Q: What is the target?

A: It is a resolvase HTH domain-containing protein from Caligus rogercresseyi, possibly just one domain of it. The binder is a nanobody, numbered sequentially along its chain rather than by an antibody scheme. All structures and binding effects here are computed estimates that await experimental confirmation.

Q: Then the starting sequences are these.

Target: MSSERDRRLQVRALLDSGQTPTEIACQLGISRKTVYNVKAGGVERKVGSGGKRTLDEEEVIRAIEEDPLKSLRSHARDMGIPKSTLVDNVKKIGGRS

Binder: QVQLVESGGGLVQAGDSLTLSCAASGRTSSISSMGWFRQHPGKEREFVASIILIIDITYYADSVKGRFTISRDDVKNMVYLQMNSLKPEDTAVYYCAASRSLRRPRSAENYDYWGQGTQVTVSS

In silico complex, binder last:
């Protein structure tokens, strides 16, 4: 059973040989999206390390705005993200002009 | 449904200190940020200071940084502007503002509720 790294190397090799993403997806039985991700990002595994879904910045901000009196700790718990991540999102949004 | 009432304005001399207060009432549970703006005669409102209520992060205009401090009392639903080392250039009508949004806390366009304003006059 190939690792995800081995599959990415297979996709890279086929891209270097001049095959199109559609051809590669068909040959390997994977999605075209997966092939495009390899084309854009090389052989390393991308975003989502550990498999946990990352909340969009907009989702975090909307959740806080919908219940501003709820504590920082309660917001972080309910969203399933570290408190520090929540703080970073608020600082980032508030810092924009 | 949020009412803001400023107090504490007045006439002072250059170098003096003054504290402005803003009392919020009504549906204050919807407010994510509050701020102070000021309007010099014949000019548009300009940003002075703001605070993001959930984490107490503050922002200041460069012209007041180091001299003014925004703070709040969450029990009393009050926001304050401590103004130290006042200059004649600080003469303006000061407005309290509140927003349901966390975004762009320095921009007047993002504030939903405004007070009537309180005059601060600093004589040389």
């Amino acid at each position: 059973m190939s690792s995800e790294r081995d599959r990415r190397l297979q996709v890279r090799a086929l891209l270097d040989s001049g095959q199109t993403p559609t051809e590669i997806a068909c040959q390997l039985g994977i999605s075209r999206k997966t092939v495009y991700n390899v084309k854009a990002g090389g052989v390393e595994r991308k975003v989502g390390s550990g498999g946990k879904r990352t909340l969009d910045e907009e989702e975090v901000i909307r959740a806080i705005e919908e219940d501003p009196l709820k504590s920082l700790r309660s917001h972080a718990r309910d969203m399933g993200i570290p408190k520090s991540t929540l703080v970073d999102n608020v600082k980032k949004i508030g810092g924009r002009s | 449904q949020v009412q803001l009432v400023e107090s504490g304005g007045g006439l002072v001399q250059a170098g003096d200190s003054l504290t402005l207060s803003c009392a919020a009432s009504g549906r204050t549970s919807s407010i994510s940020s509050m701020g102070w703006f000021r309007q010099h005669p014949g000019k548009e409102r300009e940003f002075v200071a703001s605070i993001i209520l959930i984490i107490d992060i503050t922002y200041y205009a460069d012209s007041v940084k180091g001299r003014f401090t925004i703070s709040r009392d969450d029990v009393k639903n009050m926001v304050y502007l401590q103004m130290n080392s006042l200059k004649p250039e600080d003469t303006a009508v000061y407005y309290c503002a509140a927003s349901r949004s966390l975004r762009r806390p320095r921009s007047a366009e993002n504030y939903d509720y405004w007070g009537q304003g309180t005059q601060v006059t600093v004589s040389s």

Where is the site?

A: It is mostly helical. The binder's CDR2 lies against the target's Ile64, Leu72, Val87, Val90, Lys91 and Gly94. CDR3 meets Glu58, Ile61, Ile64, Glu65 and the stretch from Ile93 to Ser97, while CDR1 touches Leu69.

Q: What does the first edit, I57E in CDR2, do to affinity?

A: It raises predicted affinity. Glu57 rests against the target's Lys91 as isoleucine does, and the binder's Ile52 gains contact with Val90. A negative charge plausibly suits the neighbouring lysine, although no salt bridge appears. I57E is carried forward.

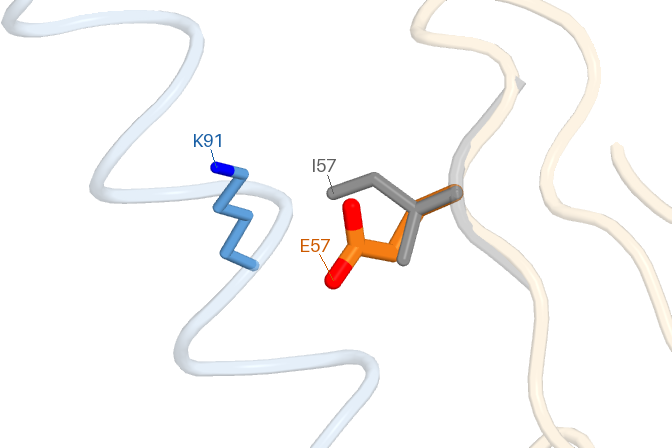
I57E beside the target's Lys91, with the old side chain gray, the new one orange and target residues blue. Each close-up shows one of several predicted models, with close polar atoms joined by dashes; the text goes by what most predictions agree on, which may be fewer bonds.

Q: Is I54L/S101V, in CDR2 and CDR3, an upgrade over the best design so far?

A: No, it is a large predicted downgrade. Leu54 keeps isoleucine's contacts with the target's Ile64, Leu72 and His75, but Val101 lacks the hydroxyl that lets serine hydrogen-bond to Glu65. The binder's Leu102 also loses packing against Ile61 and Glu65. The missing bond is a reasonable suspect, but this trial cannot separate the edits.

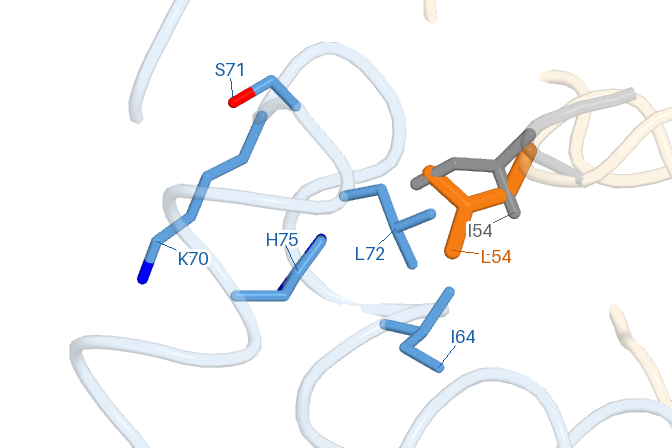
I54L among the target's Ile64, Leu72 and His75, with the old binder laid onto the new pose.

Q: Would S101W likely compromise the binder's hold?

A: Yes, the hold is predicted to weaken. Tryptophan lies against the target's Glu65 without serine's hydrogen bond, and the binder's Ile54 loses touch with His75. Bulk seems a poor substitute for that bond, so serine stays.

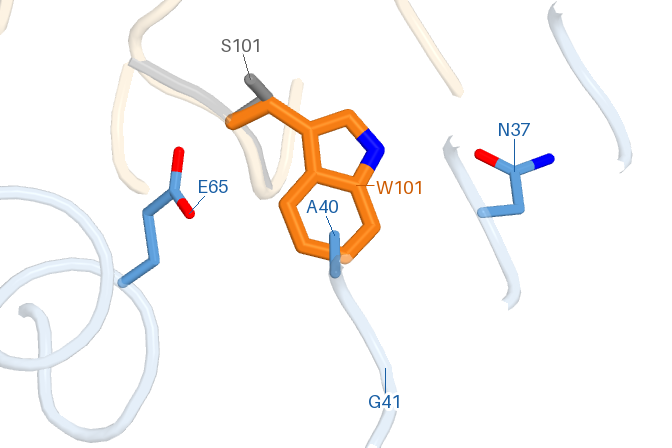
S101W near the target's Glu65, Asn37, Ala40 and Gly41, with the old binder laid onto the new pose.

Q: Characterise the binding outcome of I31T/S101T, in CDR1 and CDR3.

A: Predicted binding is essentially unchanged. Thr101 has a hydroxyl and preserves the bond to the target's Glu65, while position 31 only grazes Pro68 either way. The binder's Arg27 and Ser29 gain contacts with Gln19 and Glu23 respectively, but its Ile54 and Arg103 lose some packing. The pair is not kept.

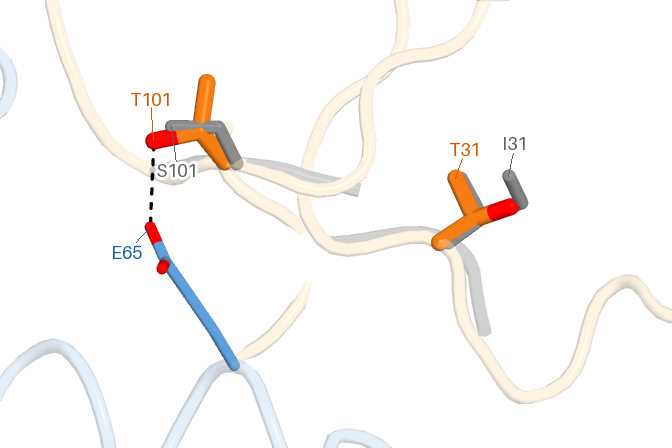
I31T/S101T with the target's Glu65, the old binder laid onto the new pose.

Q: What does S32D, in CDR1, do to affinity?

A: It lowers predicted affinity sharply, leaving no reliable binding pose. Ser32 sits just within reach of the target's Glu65 and Pro68, so aspartate probably brings a negative charge too near that glutamate.

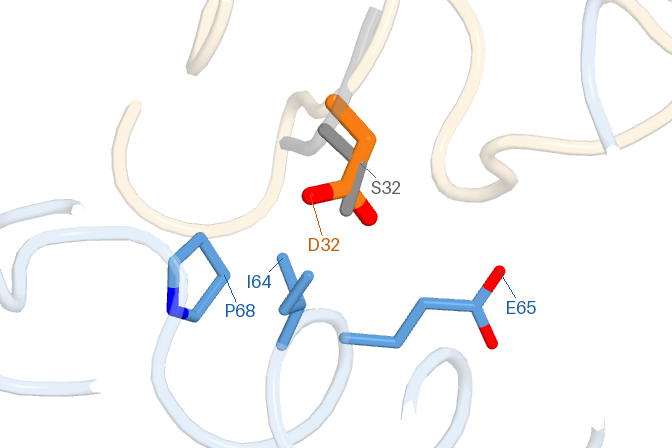
S32D near the target's Ile64, Glu65 and Pro68.

Q: Is L102T, in CDR3, an upgrade?

A: No, it is a major predicted downgrade, and the binder cannot be placed with confidence. Leu102 nestles against the target's Ile61, Ile64, Glu65 and Val90, and its backbone hydrogen-bonds to Glu65. Shorter and more polar, threonine probably cannot cover this largely hydrophobic patch.

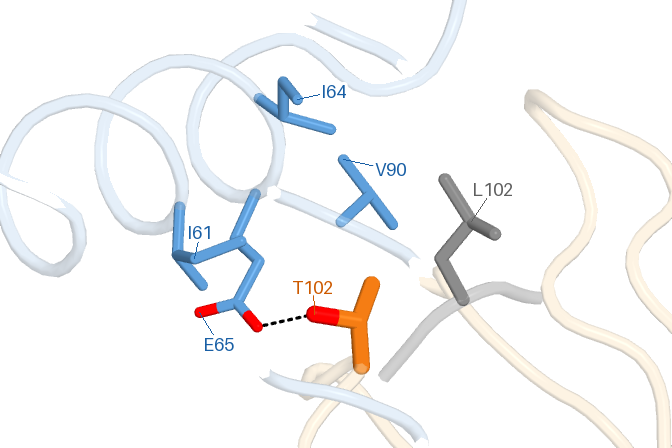
L102T among the target's Ile61, Ile64, Glu65 and Val90.

Q: Would R106T, also in CDR3, compromise the hold?

A: Yes, a looser hold is expected. Arg106 brushes the target's Gly94 and Gly95, whereas threonine makes no lasting contact. Arginine's reach toward the backbone at this helix end may matter, though such light contacts explain little.

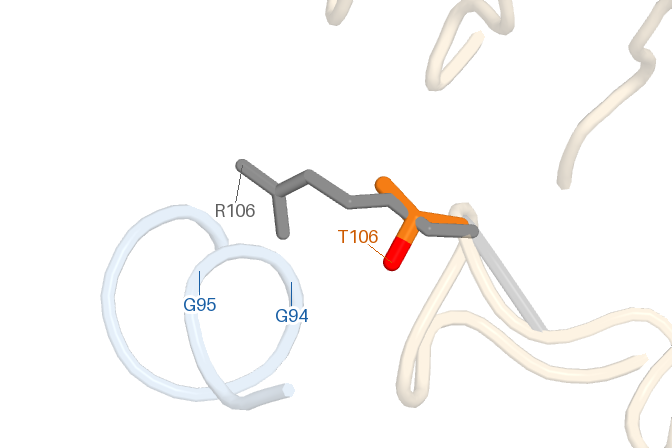
R106T near the target's Gly94 and Gly95.

Q: Characterise the outcome of I52L, in CDR2.

A: Predicted binding improves. Ile52 lies against the target's Val90, while leucine only skims Val90 and Gly94. The binder's Ile54 now reaches Val90 and leaves His75, and its Arg103 no longer sits close to the target's like-charged Arg96. The benefit may therefore be indirect, with a differently branched side chain letting other residues settle. I52L joins I57E in the best design so far.

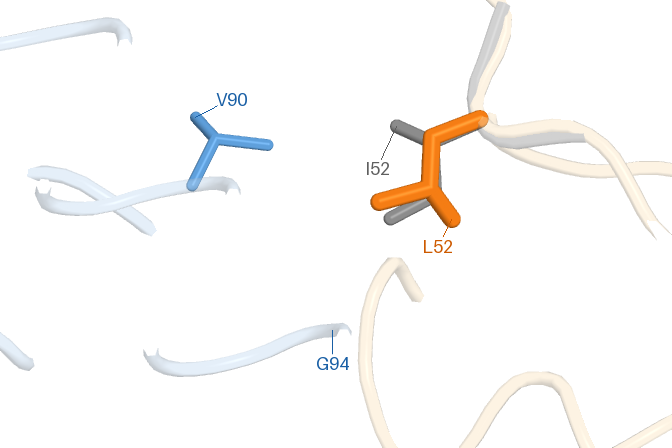
I52L beside the target's Val90 and Gly94, with the old binder laid onto the new pose.

Q: What does P105R, in CDR3, do to affinity?

A: Predicted affinity falls steeply, and no dependable pose emerges. Pro105 sits against the target's Gly94, and its ring may hold the loop in shape. Arginine gives up that rigidity and adds positive charge in the vicinity of the target's Arg96; either could hurt.

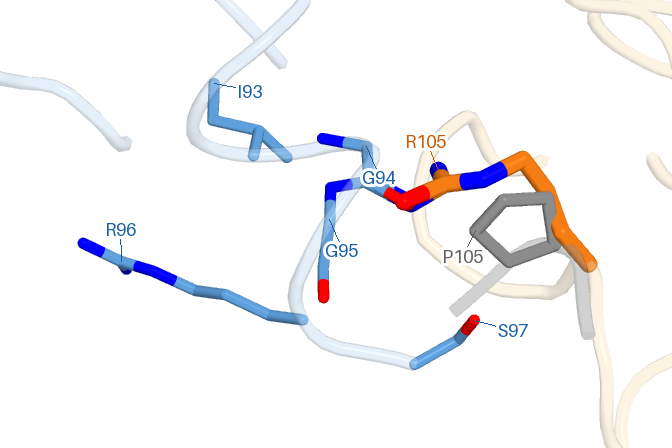
P105R beside the target's stretch from Ile93 to Ser97.

Q: Is I54V/I55F, in CDR2, an upgrade?

A: No, it is a severe predicted downgrade with an uncertain pose. Ile54 covers the target's Ile64, Leu72 and Val90, and Ile55 covers Leu72, Val87, Val90 and Lys91. Both replacements are hydrophobic, so shape is the likelier problem: valine may leave a gap, or phenylalanine may crowd the surface.

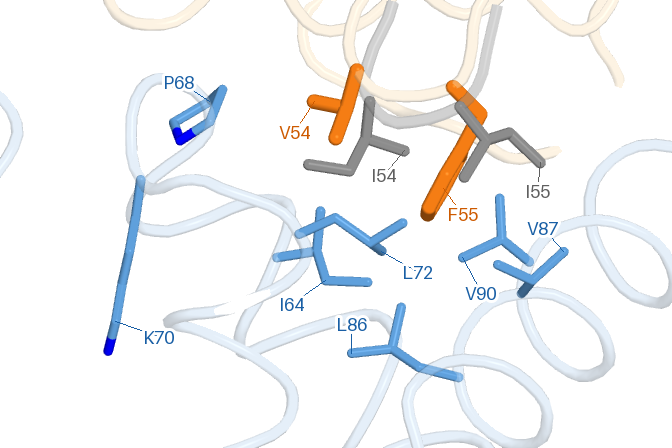
I54V/I55F near the target's Ile64, Leu72, Val87 and Val90, with the variant laid onto the earlier pose.

Q: Would S30R/S101T, in CDR1 and CDR3, compromise the hold?

A: Unlikely; it is predicted to tighten. Ser30 hardly reaches the target's Thr20 and Pro68, but the longer arginine lies along Gly18 and Thr20 and hydrogen-bonds to the Gly18 backbone. Thr101 maintains the bond to Glu65. The new contacts point toward Arg30, though neither edit is tested alone. Both are carried forward.

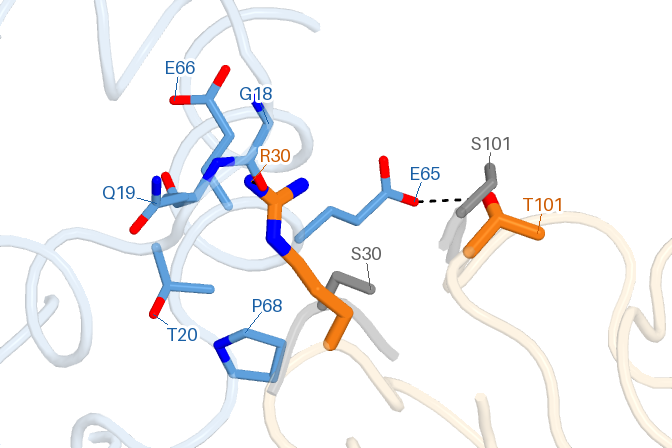
S30R/S101T with the target's Gly18, Thr20, Glu65 and Pro68.

Q: Characterise the outcome of I54S/Y59D, in CDR2.

A: Predicted binding is badly impaired, with no trustworthy pose. Serine removes the hydrophobic side chain facing the target's Ile64, Leu72 and Val90, and aspartate replaces the ring resting on Gly94. Either loss of packing could be responsible.

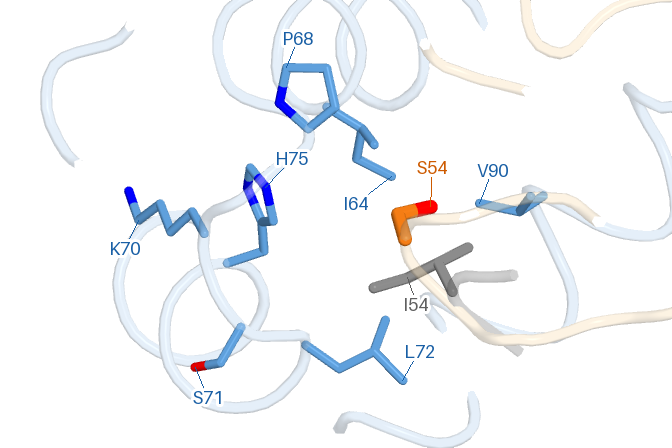
I54S near the target's Ile64, Leu72, His75 and Val90.

Q: What does T101P, in CDR3, do to affinity?

A: It greatly lowers predicted affinity, and the pose becomes unreliable. Proline cannot donate threonine's hydrogen bond to the target's Glu65, and it may also distort the backbone next to the binder's Leu102.

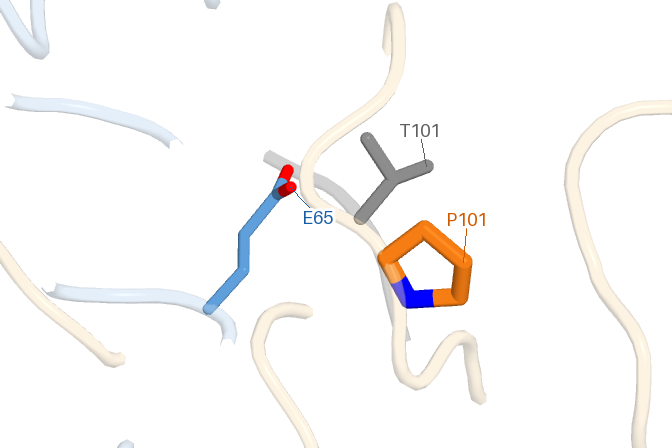
T101P near the target's Glu65, with the variant laid onto the earlier pose.

Q: Is I31V, in CDR1, an upgrade?

A: No, it is a sideways move in predicted binding. Both side chains merely graze the target's Pro68, which suggests a peripheral position. The binder's Leu102 loses packing against Glu65 at no evident cost. Isoleucine stays.

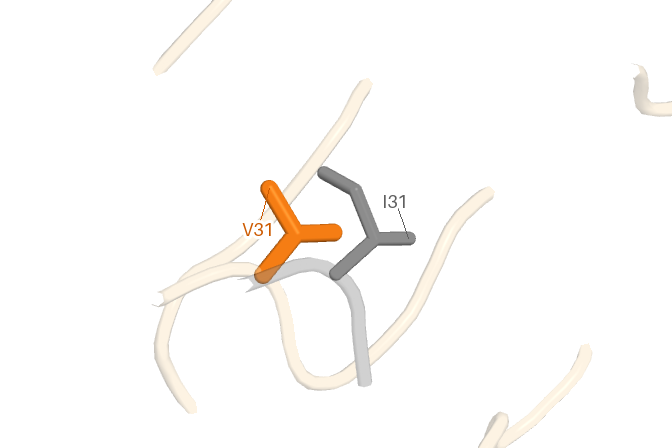
I31V, with no target residue close enough to be drawn.

Q: Would R30S/R103L, in CDR1 and CDR3, compromise the hold?

A: Yes, the predicted hold is far weaker. Ser30 gives up the bond to the target's Gly18 and only brushes Thr20 and Pro68. Leu103 still touches Ile93 and removes the like-charge pairing with Arg96, but forfeits the salt bridge to Glu58. The binder's Ile54 also slips off Val90. The cost cannot be divided between the two arginines.

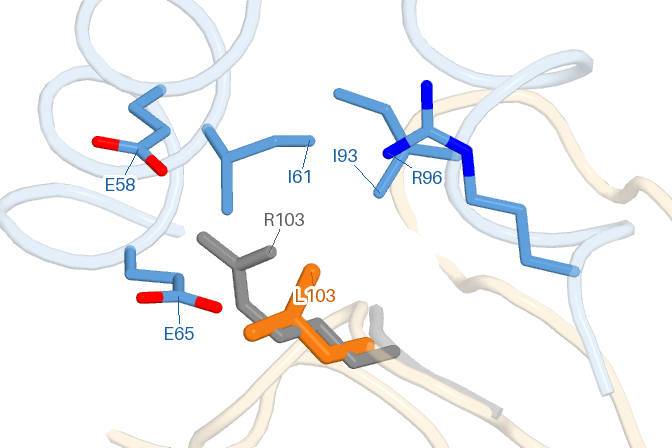
R103L among the target's Glu58, Ile61, Glu65, Ile93 and Arg96.

Q: Characterise the outcome of S32D, this time on the design carrying Leu52, Arg30 and Thr101.

A: Predicted binding is impaired, though less drastically than before. Where serine makes only glancing contact, aspartate presses against the target's Glu65 and Pro68. Two negative charges now sit side by side, supporting repulsion as the explanation in both trials. Serine stays.

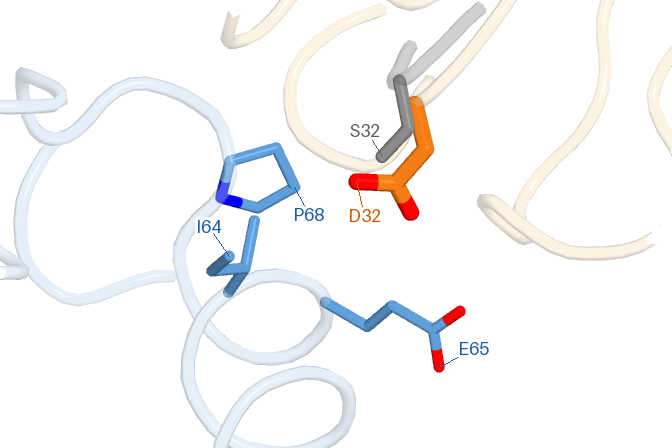
S32D beside the target's Ile64, Glu65 and Pro68.

Q: Which design is best overall?

A: The one carrying S30R/I52L/I57E/S101T. It is predicted to bind far better than the start, with a confidently modelled interface. Its unedited Arg27 and Ser29 also engage the target's Glu23, through a salt bridge and a hydrogen bond respectively.

Final binder: QVQLVESGGGLVQAGDSLTLSCAASGRTSRISSMGWFRQHPGKEREFVASILLIIDETYYADSVKGRFTISRDDVKNMVYLQMNSLKPEDTAVYYCAASRTLRRPRSAENYDYWGQGTQVTVSS

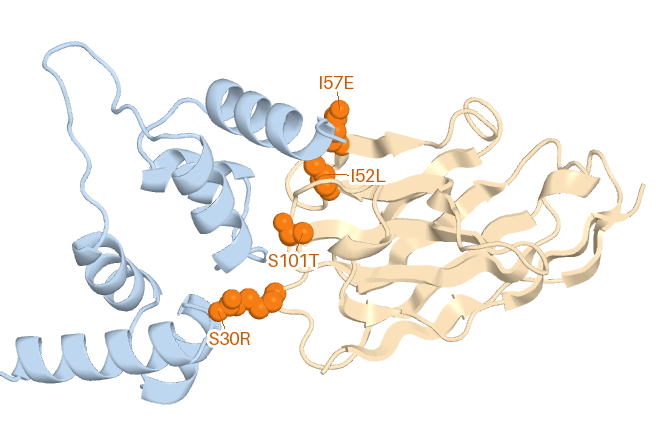
The final complex, with the target pale blue, the binder pale orange and side chains that differ from the start as orange spheres.

Q: What does this target want from a binder?

A: The predictions favor aliphatic side chains over its hydrophobic patch of Ile61, Ile64, Leu72, Val87 and Val90: leucine at binder position 102, supported by leucine at 52, and isoleucines at 54 and 55, although those two are only edited in pairs. Position 101 does best with serine or threonine bonding to the target's Glu65.

Around that core, they favor the binder's Glu57 beside Lys91, and Pro105 and Arg106 near Gly94 and Gly95. Paired edits also suggest keeping Arg30 toward the target's Gly18, Arg103 toward Glu58 and Tyr59 on Gly94. Position 31 tolerates the modest changes tried. The predictions disfavor a negative charge at 32, losing the hydroxyl at 101, a small polar residue at 102, and trading Pro105 for arginine.